Scientist: The target is general stress protein CsbD: MENNKLTLHAPWEEVKEKIKERVIGLTDEDLAYEEGHEDALLDRLARKMNRSTEEVKQFIESISFNKDIAS
The starting antibody Fv, numbered sequentially along its heavy (H:) and light (L:) chains, is: VH: QVQLQQSGPRLVRPSQTLSLTCAISGDSVTNSDVRWSWIRQSPSRGLEWLGRTHYSSKWLNDYAVSVKSRITVNPDTSRNQFTLQLNSVTPEDTALYYCARVRFDKDNIMAQHIDYWGQGTLVTVSS VL: QSALTQPASVSGSPGQSITISCTGTSSDSSKNMIVNWYQQHPDKAPKVLLYENSKRASGVSSRFSGSKSGNTASLTISGLQAEDQADYHCSSVDFSLGLVFGGGTKLTVL

This is the structural model for those sequences.
């Protein structure tokens, strides 16, 4: 049944702050997260951002790995 | 009635810093329900979002990738304004610059729009 | 243009209806765009006409309407008038790029 595990490349508190910079309108409550409960976080954010849970997951993992891409 | 009033120099030399100010009346720069952005417009690139500052329990910023290494947007709560600094300008930075207020839907935060624009400042980067 | 595409120009005669398209072309905007429309007269700042695809801003005539189907949003102006001659910009939020704009459409009223 699945939840896709979040694969983070930085501590969640650091990732959370980058998400708040990138996506306006998110609060600390919106970004509440416990390991093992990724589905709840992803479902909440997907609803608030009107995106699929897979799109949100990919966004979070991208933020955790490479938060800056200059062009 | 929200009004955004821009000020700043209209001519900047290459390699210098472009600095603009947007004074806000009818709202507070600390209003956490909105975001404060800079946008520019040129014939070759059209409208181009540059970056924003916003208050959400603390000050947060986000910048377009194309200018991220050179841009700073700062609030000034005592004067109820926010500023743009763009370092190391070239003639490619010649554009009409706008400040803007961005509103979002709390139930769909990716639904965002600009409800107020400043009057615009044409900045020429030339020797 | 990487996220939103508009035609460069559209023309119409007074009294007619015209439609301006805005097509999402990035991986996010082709699936998820929520489009806003701004009107810009010469030498003026843009102003919002429509937001969230079809909601009219305060004071905007019901002659302006919007819709979205798939990856294409449309601004329709009915009962075209001379003062409608302006540039029209679509805009959305792209998950990767932030706030994005189409290239703009110049409407000429003949």
């Amino acid at each position: 049944m699945e939840n896709n595990k979040l694969t983070l490349h930085a501590p969640w508190e650091e990732v959370k702050e980058k998400i708040k910079e990138r996506v306006i309108g998110l609060t600390d409550e919106d970004l509440a997260y416990e390991e093992g409960h990724e589905d709840a976080l992803l479902d909440r954010l997907a609803r608030k951002m009107n995106r699929s849970t897979e799109e949100v997951k990919q966004f979070i993992e991208s933020i955790s790995f490479n938060k800056d891409i200059a062009s | 009635q929200v009004q955004l009033q821009q000020s700043g120099p209209r001519l900047v030399r290459p390699s210098q810093t472009l600095s603009l100010t947007c004074a806000i009346s009818g709202d507070s720069v600390t209003n956490s329900d909105v975001r404060w952005s800079w946008i520019r417009q040129s014939p070759s690139r059209g409208l181009e979002w540059l970056g924003r500052t916003h208050y959400s329990s603390k000050w947060l910023n986000d910048y377009a990738v194309s200018v991220k290494s050179r841009i700073t947007v700062n609030p000034d709560t005592s004067r109820n304004q926010f500023t743009l600094q763009l370092n190391s300008v070239t003639p490619e930075d010649t554009a009409l610059y706008y400040c803007a207020r961005v509103r979002f839907d709390k139930d769909n935060i990716m639904a965002q729009h600009i409800d107020y624009w400043g009057q615009g400042t044409l900045v020429t980067v030339s020797s | 243009q990487s996220a939103l595409t508009q035609p460069a120009s559209v023309s119409g005669s007074p009294g007619q209806s015209i439609t301006i398209s805005c097509t999402g072309t990035s991986s996010d905007s082709s699936k998820n765009m929520i489009v806003n429309w701004y009107q810009q007269h010469p030498d003026k700042a843009p102003k919002v006409l429509l937001y969230e695809n079809s909601k009219r801003a305060s004071g905007v005539s019901s002659r302006f309407s919007g819709s979205k189907s798939g990856n294409t949003a449309s601004l329709t102006i009915s009962g075209l008038q001379a003062e409608d001659q302006a540039d029209y910009h679509c805009s959305s939020v792209d998950f990767s790029l932030g706030l994005v704009f189409g290239g703009g459409t110049k409407l000429t009223v003949l």
All structures and binding effects here are computed, not measured.

L:Gly98, in CDR-L3, has no consistent contact with the target. Does the L:Gly98→Gln mutant lose affinity?

Colleague: Yes, it loses much of its predicted affinity and has no reliable binding pose. The contacts don't explain why, though the loop may need glycine's small size or backbone freedom.

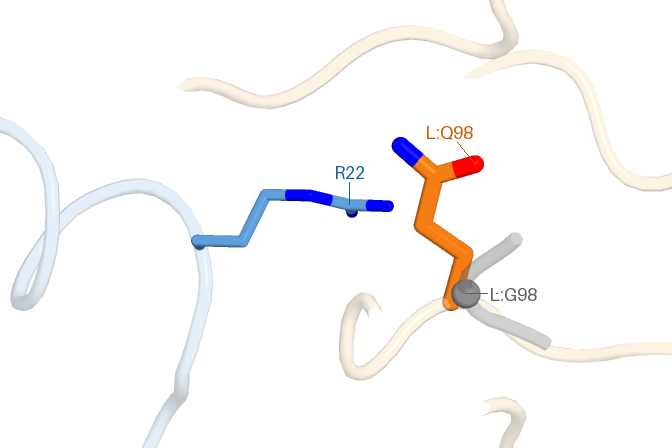
L:Gly98→Gln is overlaid on the starting pose near target Arg22, with the old residue gray, the new orange and the target blue. The close-ups each come from a single predicted structure, whose polar contacts are dashed; the description keeps to bonds found in a majority of the models.

Scientist: L:Asp28, in CDR-L1, forms a salt bridge with target Arg51, close to the like charge of Glu55. Does L:Asp28→Glu raise, lower or preserve binding?

Colleague: It lowers predicted binding sharply, leaving the pose uncertain. The charge is unchanged, so the extra methylene may misplace the carboxylate between the attracting arginine and the repelling glutamate.

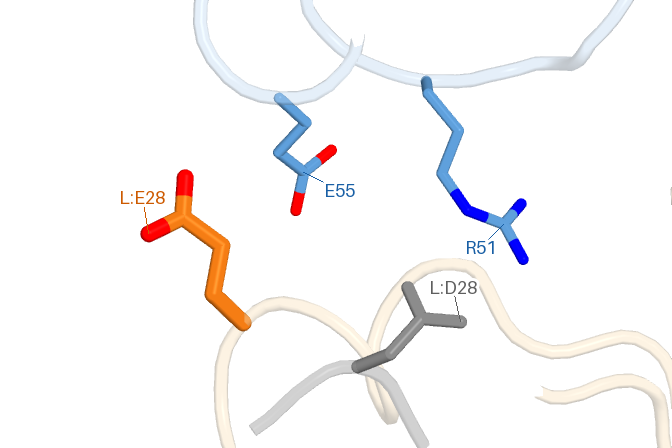
L:Asp28→Glu is overlaid on the starting pose beside target Arg51 and Glu55.

Scientist: L:Leu97, in CDR-L3, makes no lasting target contact. Does L:Leu97→Val retain less affinity than the incumbent, still our starting design?

Colleague: Yes, far less is predicted, and no dependable complex emerges. Direct contacts offer no explanation; perhaps a beta-branched residue distorts the loop.

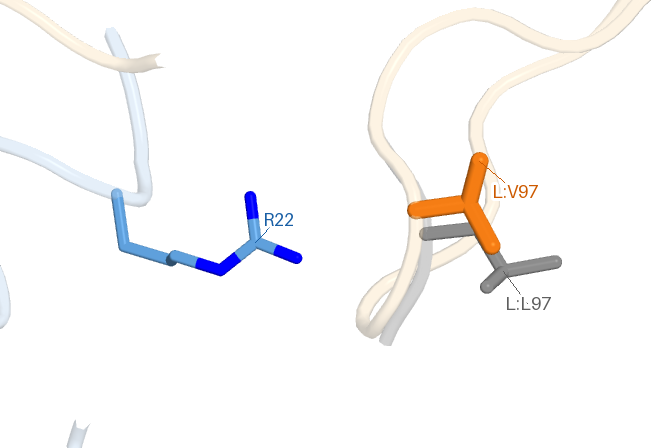
L:Leu97→Val is overlaid on the starting pose near target Arg22.

Scientist: In the same loop, L:Phe95 rests against target Met49, Glu55 and Phe59. Is L:Phe95→Leu harmful or helpful?

Colleague: Helpful, apparently: predicted binding improves, and this mutant becomes the incumbent. Leucine keeps target Met49 and Phe59 but gives up Glu55, while H:Asp62 gains contact with target Glu21. Leucine may fit the hydrophobic patch without pressing a ring against an acidic neighbour.

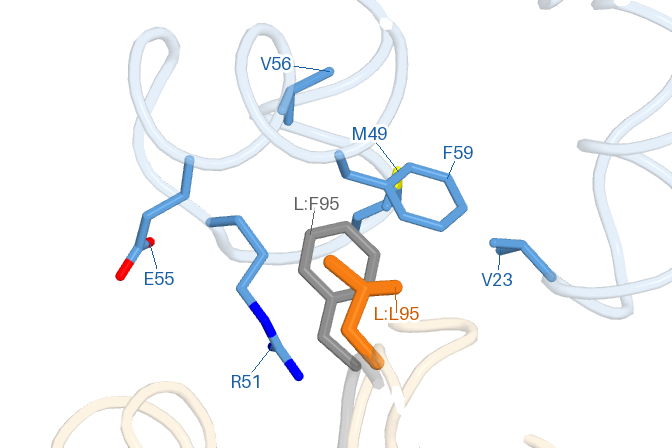
L:Phe95→Leu is shown among target residues including Met49, Glu55 and Phe59.

Scientist: H:Ile109, in CDR-H3, nestles against target Val23, Gly25, Leu26, Lys48 and Met49. Is H:Ile109→Val favourable or unfavourable for binding?

Colleague: Neither; it looks neutral in the predictions, so isoleucine stays. Valine loses target Val23 but keeps the others, with a backbone-to-backbone hydrogen bond to Lys48. The extra methyl group seems to add little.

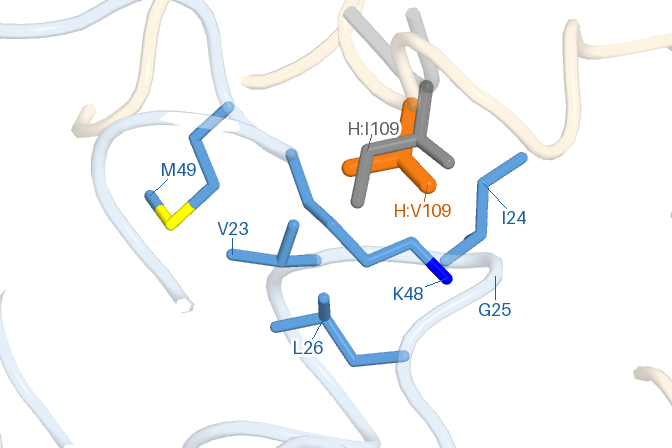
H:Ile109→Val is shown with target Val23 through Leu26, Lys48 and Met49.

Scientist: L:Asn32, in CDR-L1, lies against target Arg51 and hydrogen-bonds to Glu55. Does binding get worse or better with L:Asn32→Asp?

Colleague: Much worse, the predictions say, with no trustworthy pose. Aspartate cannot donate the amide's hydrogen bond, and its charge probably repels target Glu55.

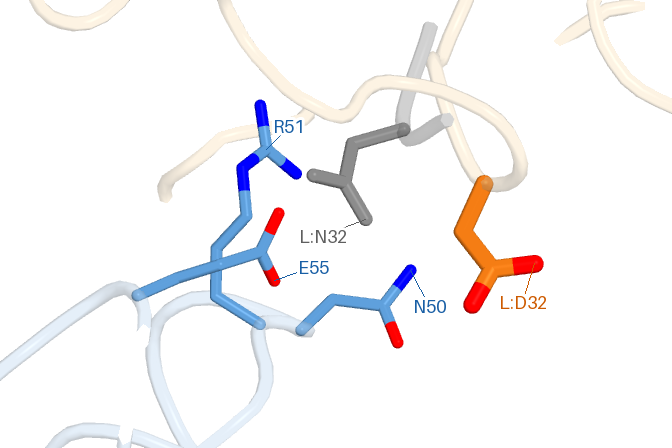
L:Asn32→Asp is shown with target Asn50, Arg51 and Glu55.

Scientist: Does L:Asn32→Ser, replacing that same partner of target Arg51 and Glu55, lose affinity?

Colleague: Yes, the computed loss is large, and the pose is again unresolved. Serine is neutral, so repulsion cannot explain both results. The position probably needs asparagine's combination of reach and hydrogen-bond donation.

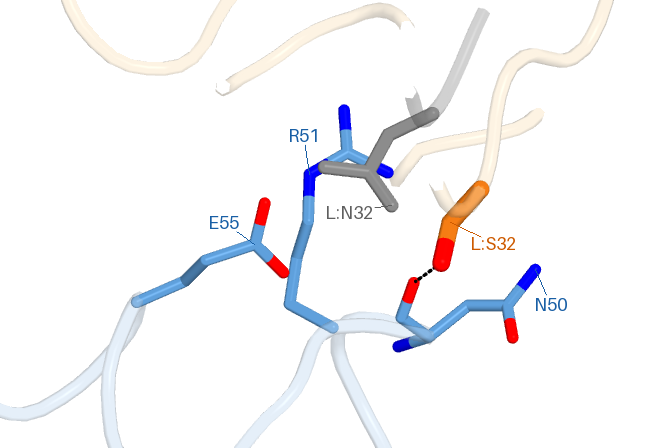
L:Asn32→Ser is shown with target Asn50, Arg51 and Glu55.

Scientist: The incumbent's L:Leu95 touches target Met49 and Phe59. Does L:Leu95→Trp raise, lower or preserve binding?

Colleague: It lowers modelled binding greatly. Tryptophan keeps both partners, adds target Val23 and Arg51, and forms a backbone hydrogen bond with Ile24, but the antibody shifts. H:Trp49 and H:Asp62 now meet target Ile24, and H:Lys106 makes a backbone hydrogen bond to target Lys48. Meanwhile H:Arg35 leaves Ile24, and H:Arg52 loses its hydrogen bonds to the target backbone at Glu21 and Arg22. The bulky ring seems to buy new contacts at the cost of better ones.

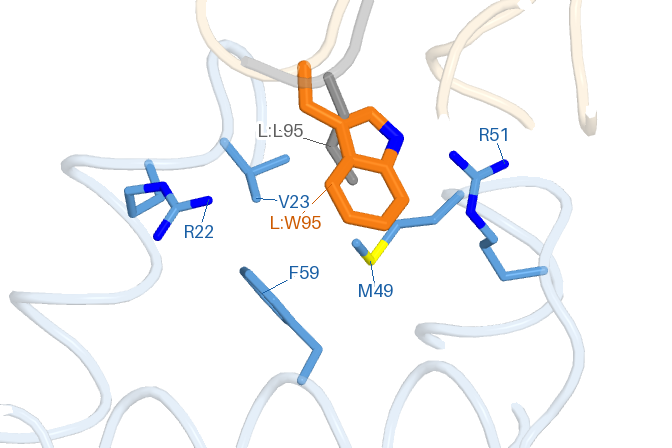
L:Leu95→Trp is shown near target Val23, Met49, Arg51 and Phe59, with the incumbent overlaid on the mutant's pose.

Scientist: H:Asn61, in CDR-H2, only grazes target Glu21. Does H:Asn61→Pro retain less affinity than the incumbent?

Colleague: Yes, it is predicted to retain less. Proline still grazes Glu21, but H:Gln112 loses contact with target Ile24. Proline's constrained backbone may cause a rearrangement that spreads beyond its own loop.

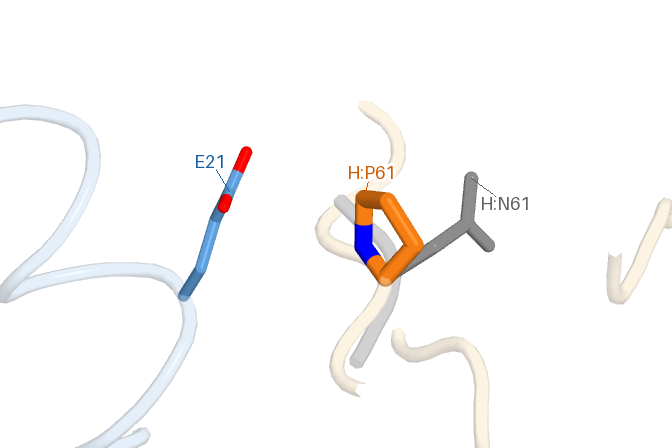
H:Asn61→Pro is shown beside target Glu21.

Scientist: H:Lys106, in CDR-H3, has no regular target partner in the incumbent. Is H:Lys106→Gln harmful or helpful?

Colleague: Very harmful, by prediction, and the antibody cannot be placed with confidence. No lost contact accounts for this, although the positive charge might help organise the loop.

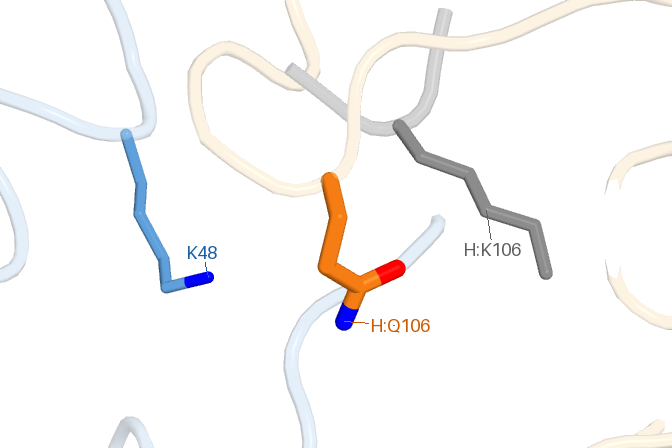
H:Lys106→Gln is shown near target Lys48.

Scientist: Return to L:Leu95, against target Met49 and Phe59. Is L:Leu95→Val favourable or unfavourable?

Colleague: Strongly unfavourable for computed binding, with no well-defined pose. Valine is hydrophobic too, but it is shorter and branches closer to the backbone, so it may not reach the patch.

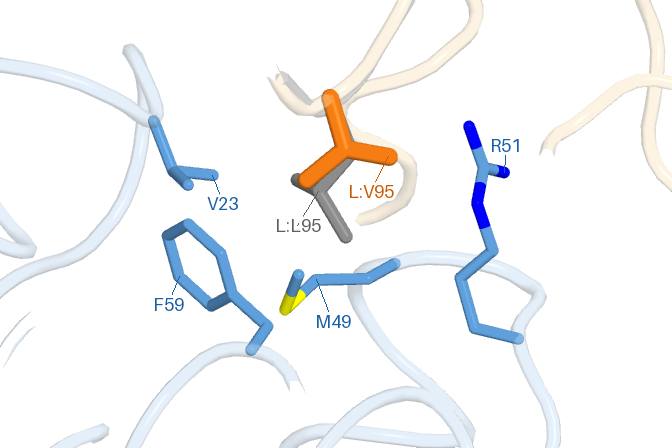
L:Leu95→Val is overlaid on the incumbent's pose near target Val23, Met49, Arg51 and Phe59.

Scientist: H:His54, in CDR-H2, just brushes target Lys20 and Ile24. Does binding get worse or better with H:His54→Gly?

Colleague: Far better, according to the predictions. This mutant becomes the incumbent, carrying L:Leu95 with it. Glycine has no persistent target contact, so contacts alone don't explain the gain. Removing the ring may relieve crowding or let the loop settle more comfortably.

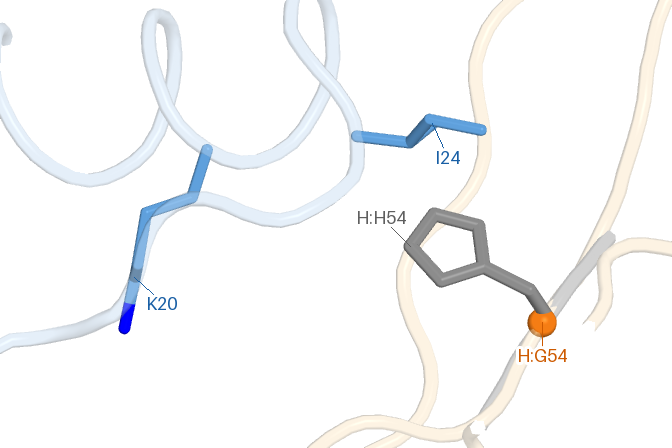
H:His54→Gly is shown with target Lys20 and Ile24.

Scientist: In this incumbent, L:Leu95 still sits against target Met49 and Phe59. Does L:Leu95→Gly lose affinity?

Colleague: Yes, expected affinity falls steeply. The antibody adopts a different pose, where glycine only skims target Arg51, Glu55, Gln58 and Phe59. Together with phenylalanine, tryptophan and valine, this suggests the site needs a side chain that reaches the patch without overfilling it.

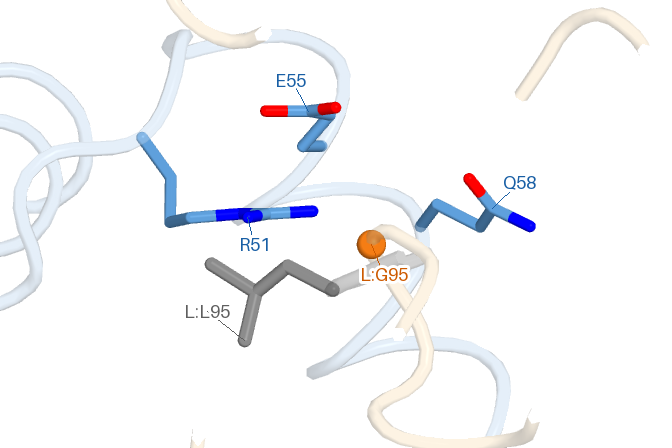
L:Leu95→Gly is shown near target Arg51, Glu55 and Gln58, with the incumbent overlaid on the mutant's pose.

Scientist: H:Asn108, in CDR-H3, has only a glancing contact with target Asn50. Does H:Asn108→Lys raise, lower or preserve binding?

Colleague: It roughly preserves predicted binding, and the incumbent stays. Lysine finds no stable target partner, which suggests the original contact contributes little.

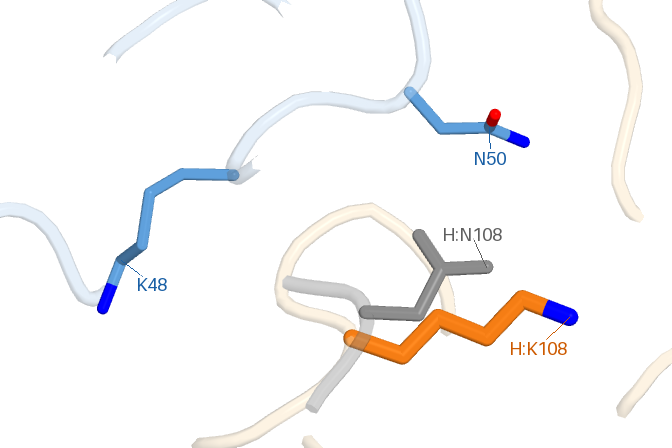
H:Asn108→Lys is shown near target Lys48 and Asn50.

Scientist: Does H:Asn108→Gln, replacing the same marginal neighbour of target Asn50, retain less affinity than the incumbent?

Colleague: No, modelled affinity is about the same, so asparagine stays. Glutamine also makes no sustained contact. This position seems peripheral enough to accept a longer side chain, whether positive or neutral.

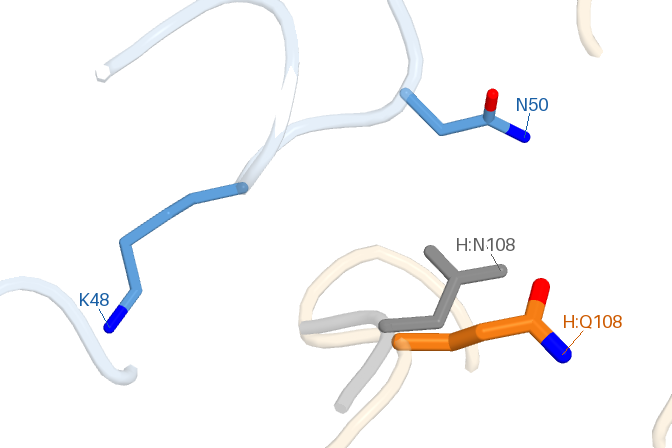
H:Asn108→Gln is shown near target Lys48 and Asn50.

Scientist: Which design ranks best overall?

Colleague: The one with L:Phe95→Leu + H:His54→Gly. It is predicted to bind far better than the start, with a confidently modelled interface. Its sequence is: VH: QVQLQQSGPRLVRPSQTLSLTCAISGDSVTNSDVRWSWIRQSPSRGLEWLGRTGYSSKWLNDYAVSVKSRITVNPDTSRNQFTLQLNSVTPEDTALYYCARVRFDKDNIMAQHIDYWGQGTLVTVSS VL: QSALTQPASVSGSPGQSITISCTGTSSDSSKNMIVNWYQQHPDKAPKVLLYENSKRASGVSSRFSGSKSGNTASLTISGLQAEDQADYHCSSVDLSLGLVFGGGTKLTVL

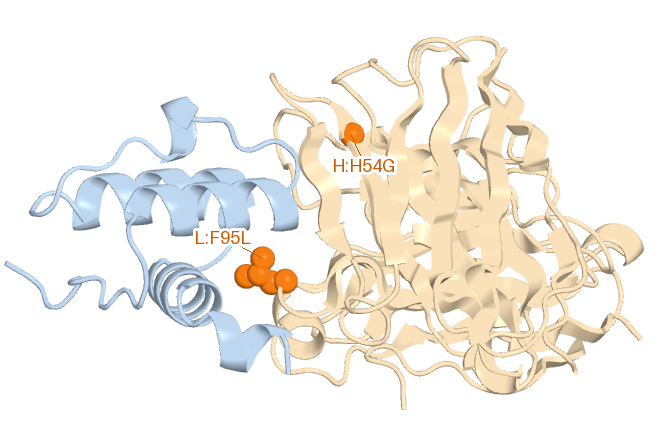
The final complex shows the target in pale blue and the antibody in pale orange, with L:Phe95→Leu + H:His54→Gly as orange spheres.

Scientist: What does this target want from a binder?

Colleague: The predictions favour well-fitted hydrophobic contacts bordered by precisely placed polar groups. L:Leu95 covers target Met49 and Phe59. From CDR-H3, H:Phe104 meets target Ile24 and Gly25, H:Ile109 meets target Gly25, Leu26 and Lys48, and H:Met110 meets target Met49 and Arg51. H:Arg35, H:Arg52 and H:Gln112 also gather around target Ile24.

Among the polar contacts, H:Arg52 hydrogen-bonds to the target backbone at Glu21 and Arg22, and L:Ser96 makes a backbone hydrogen bond to Arg22. Salt bridges join H:Lys58 to target Glu17, H:Asp62 to target Arg22, and L:Asp28 to target Arg51, while L:Asn32 hydrogen-bonds to target Glu55. Many of these positions are never varied, so their importance is inferred from the modelled structure alone.

Where there are comparisons, the predictions favour a medium-sized hydrophobe at L:95, the short acid at L:28, the neutral amide at L:32, and glycine over histidine at H:54. They tolerate valine at H:109 and lysine or glutamine at H:108. They argue against bulky or short residues at L:95, proline at H:61, and assuming that L:Leu97, L:Gly98 or H:Lys106 can be freely replaced just because they lack a lasting contact with the target.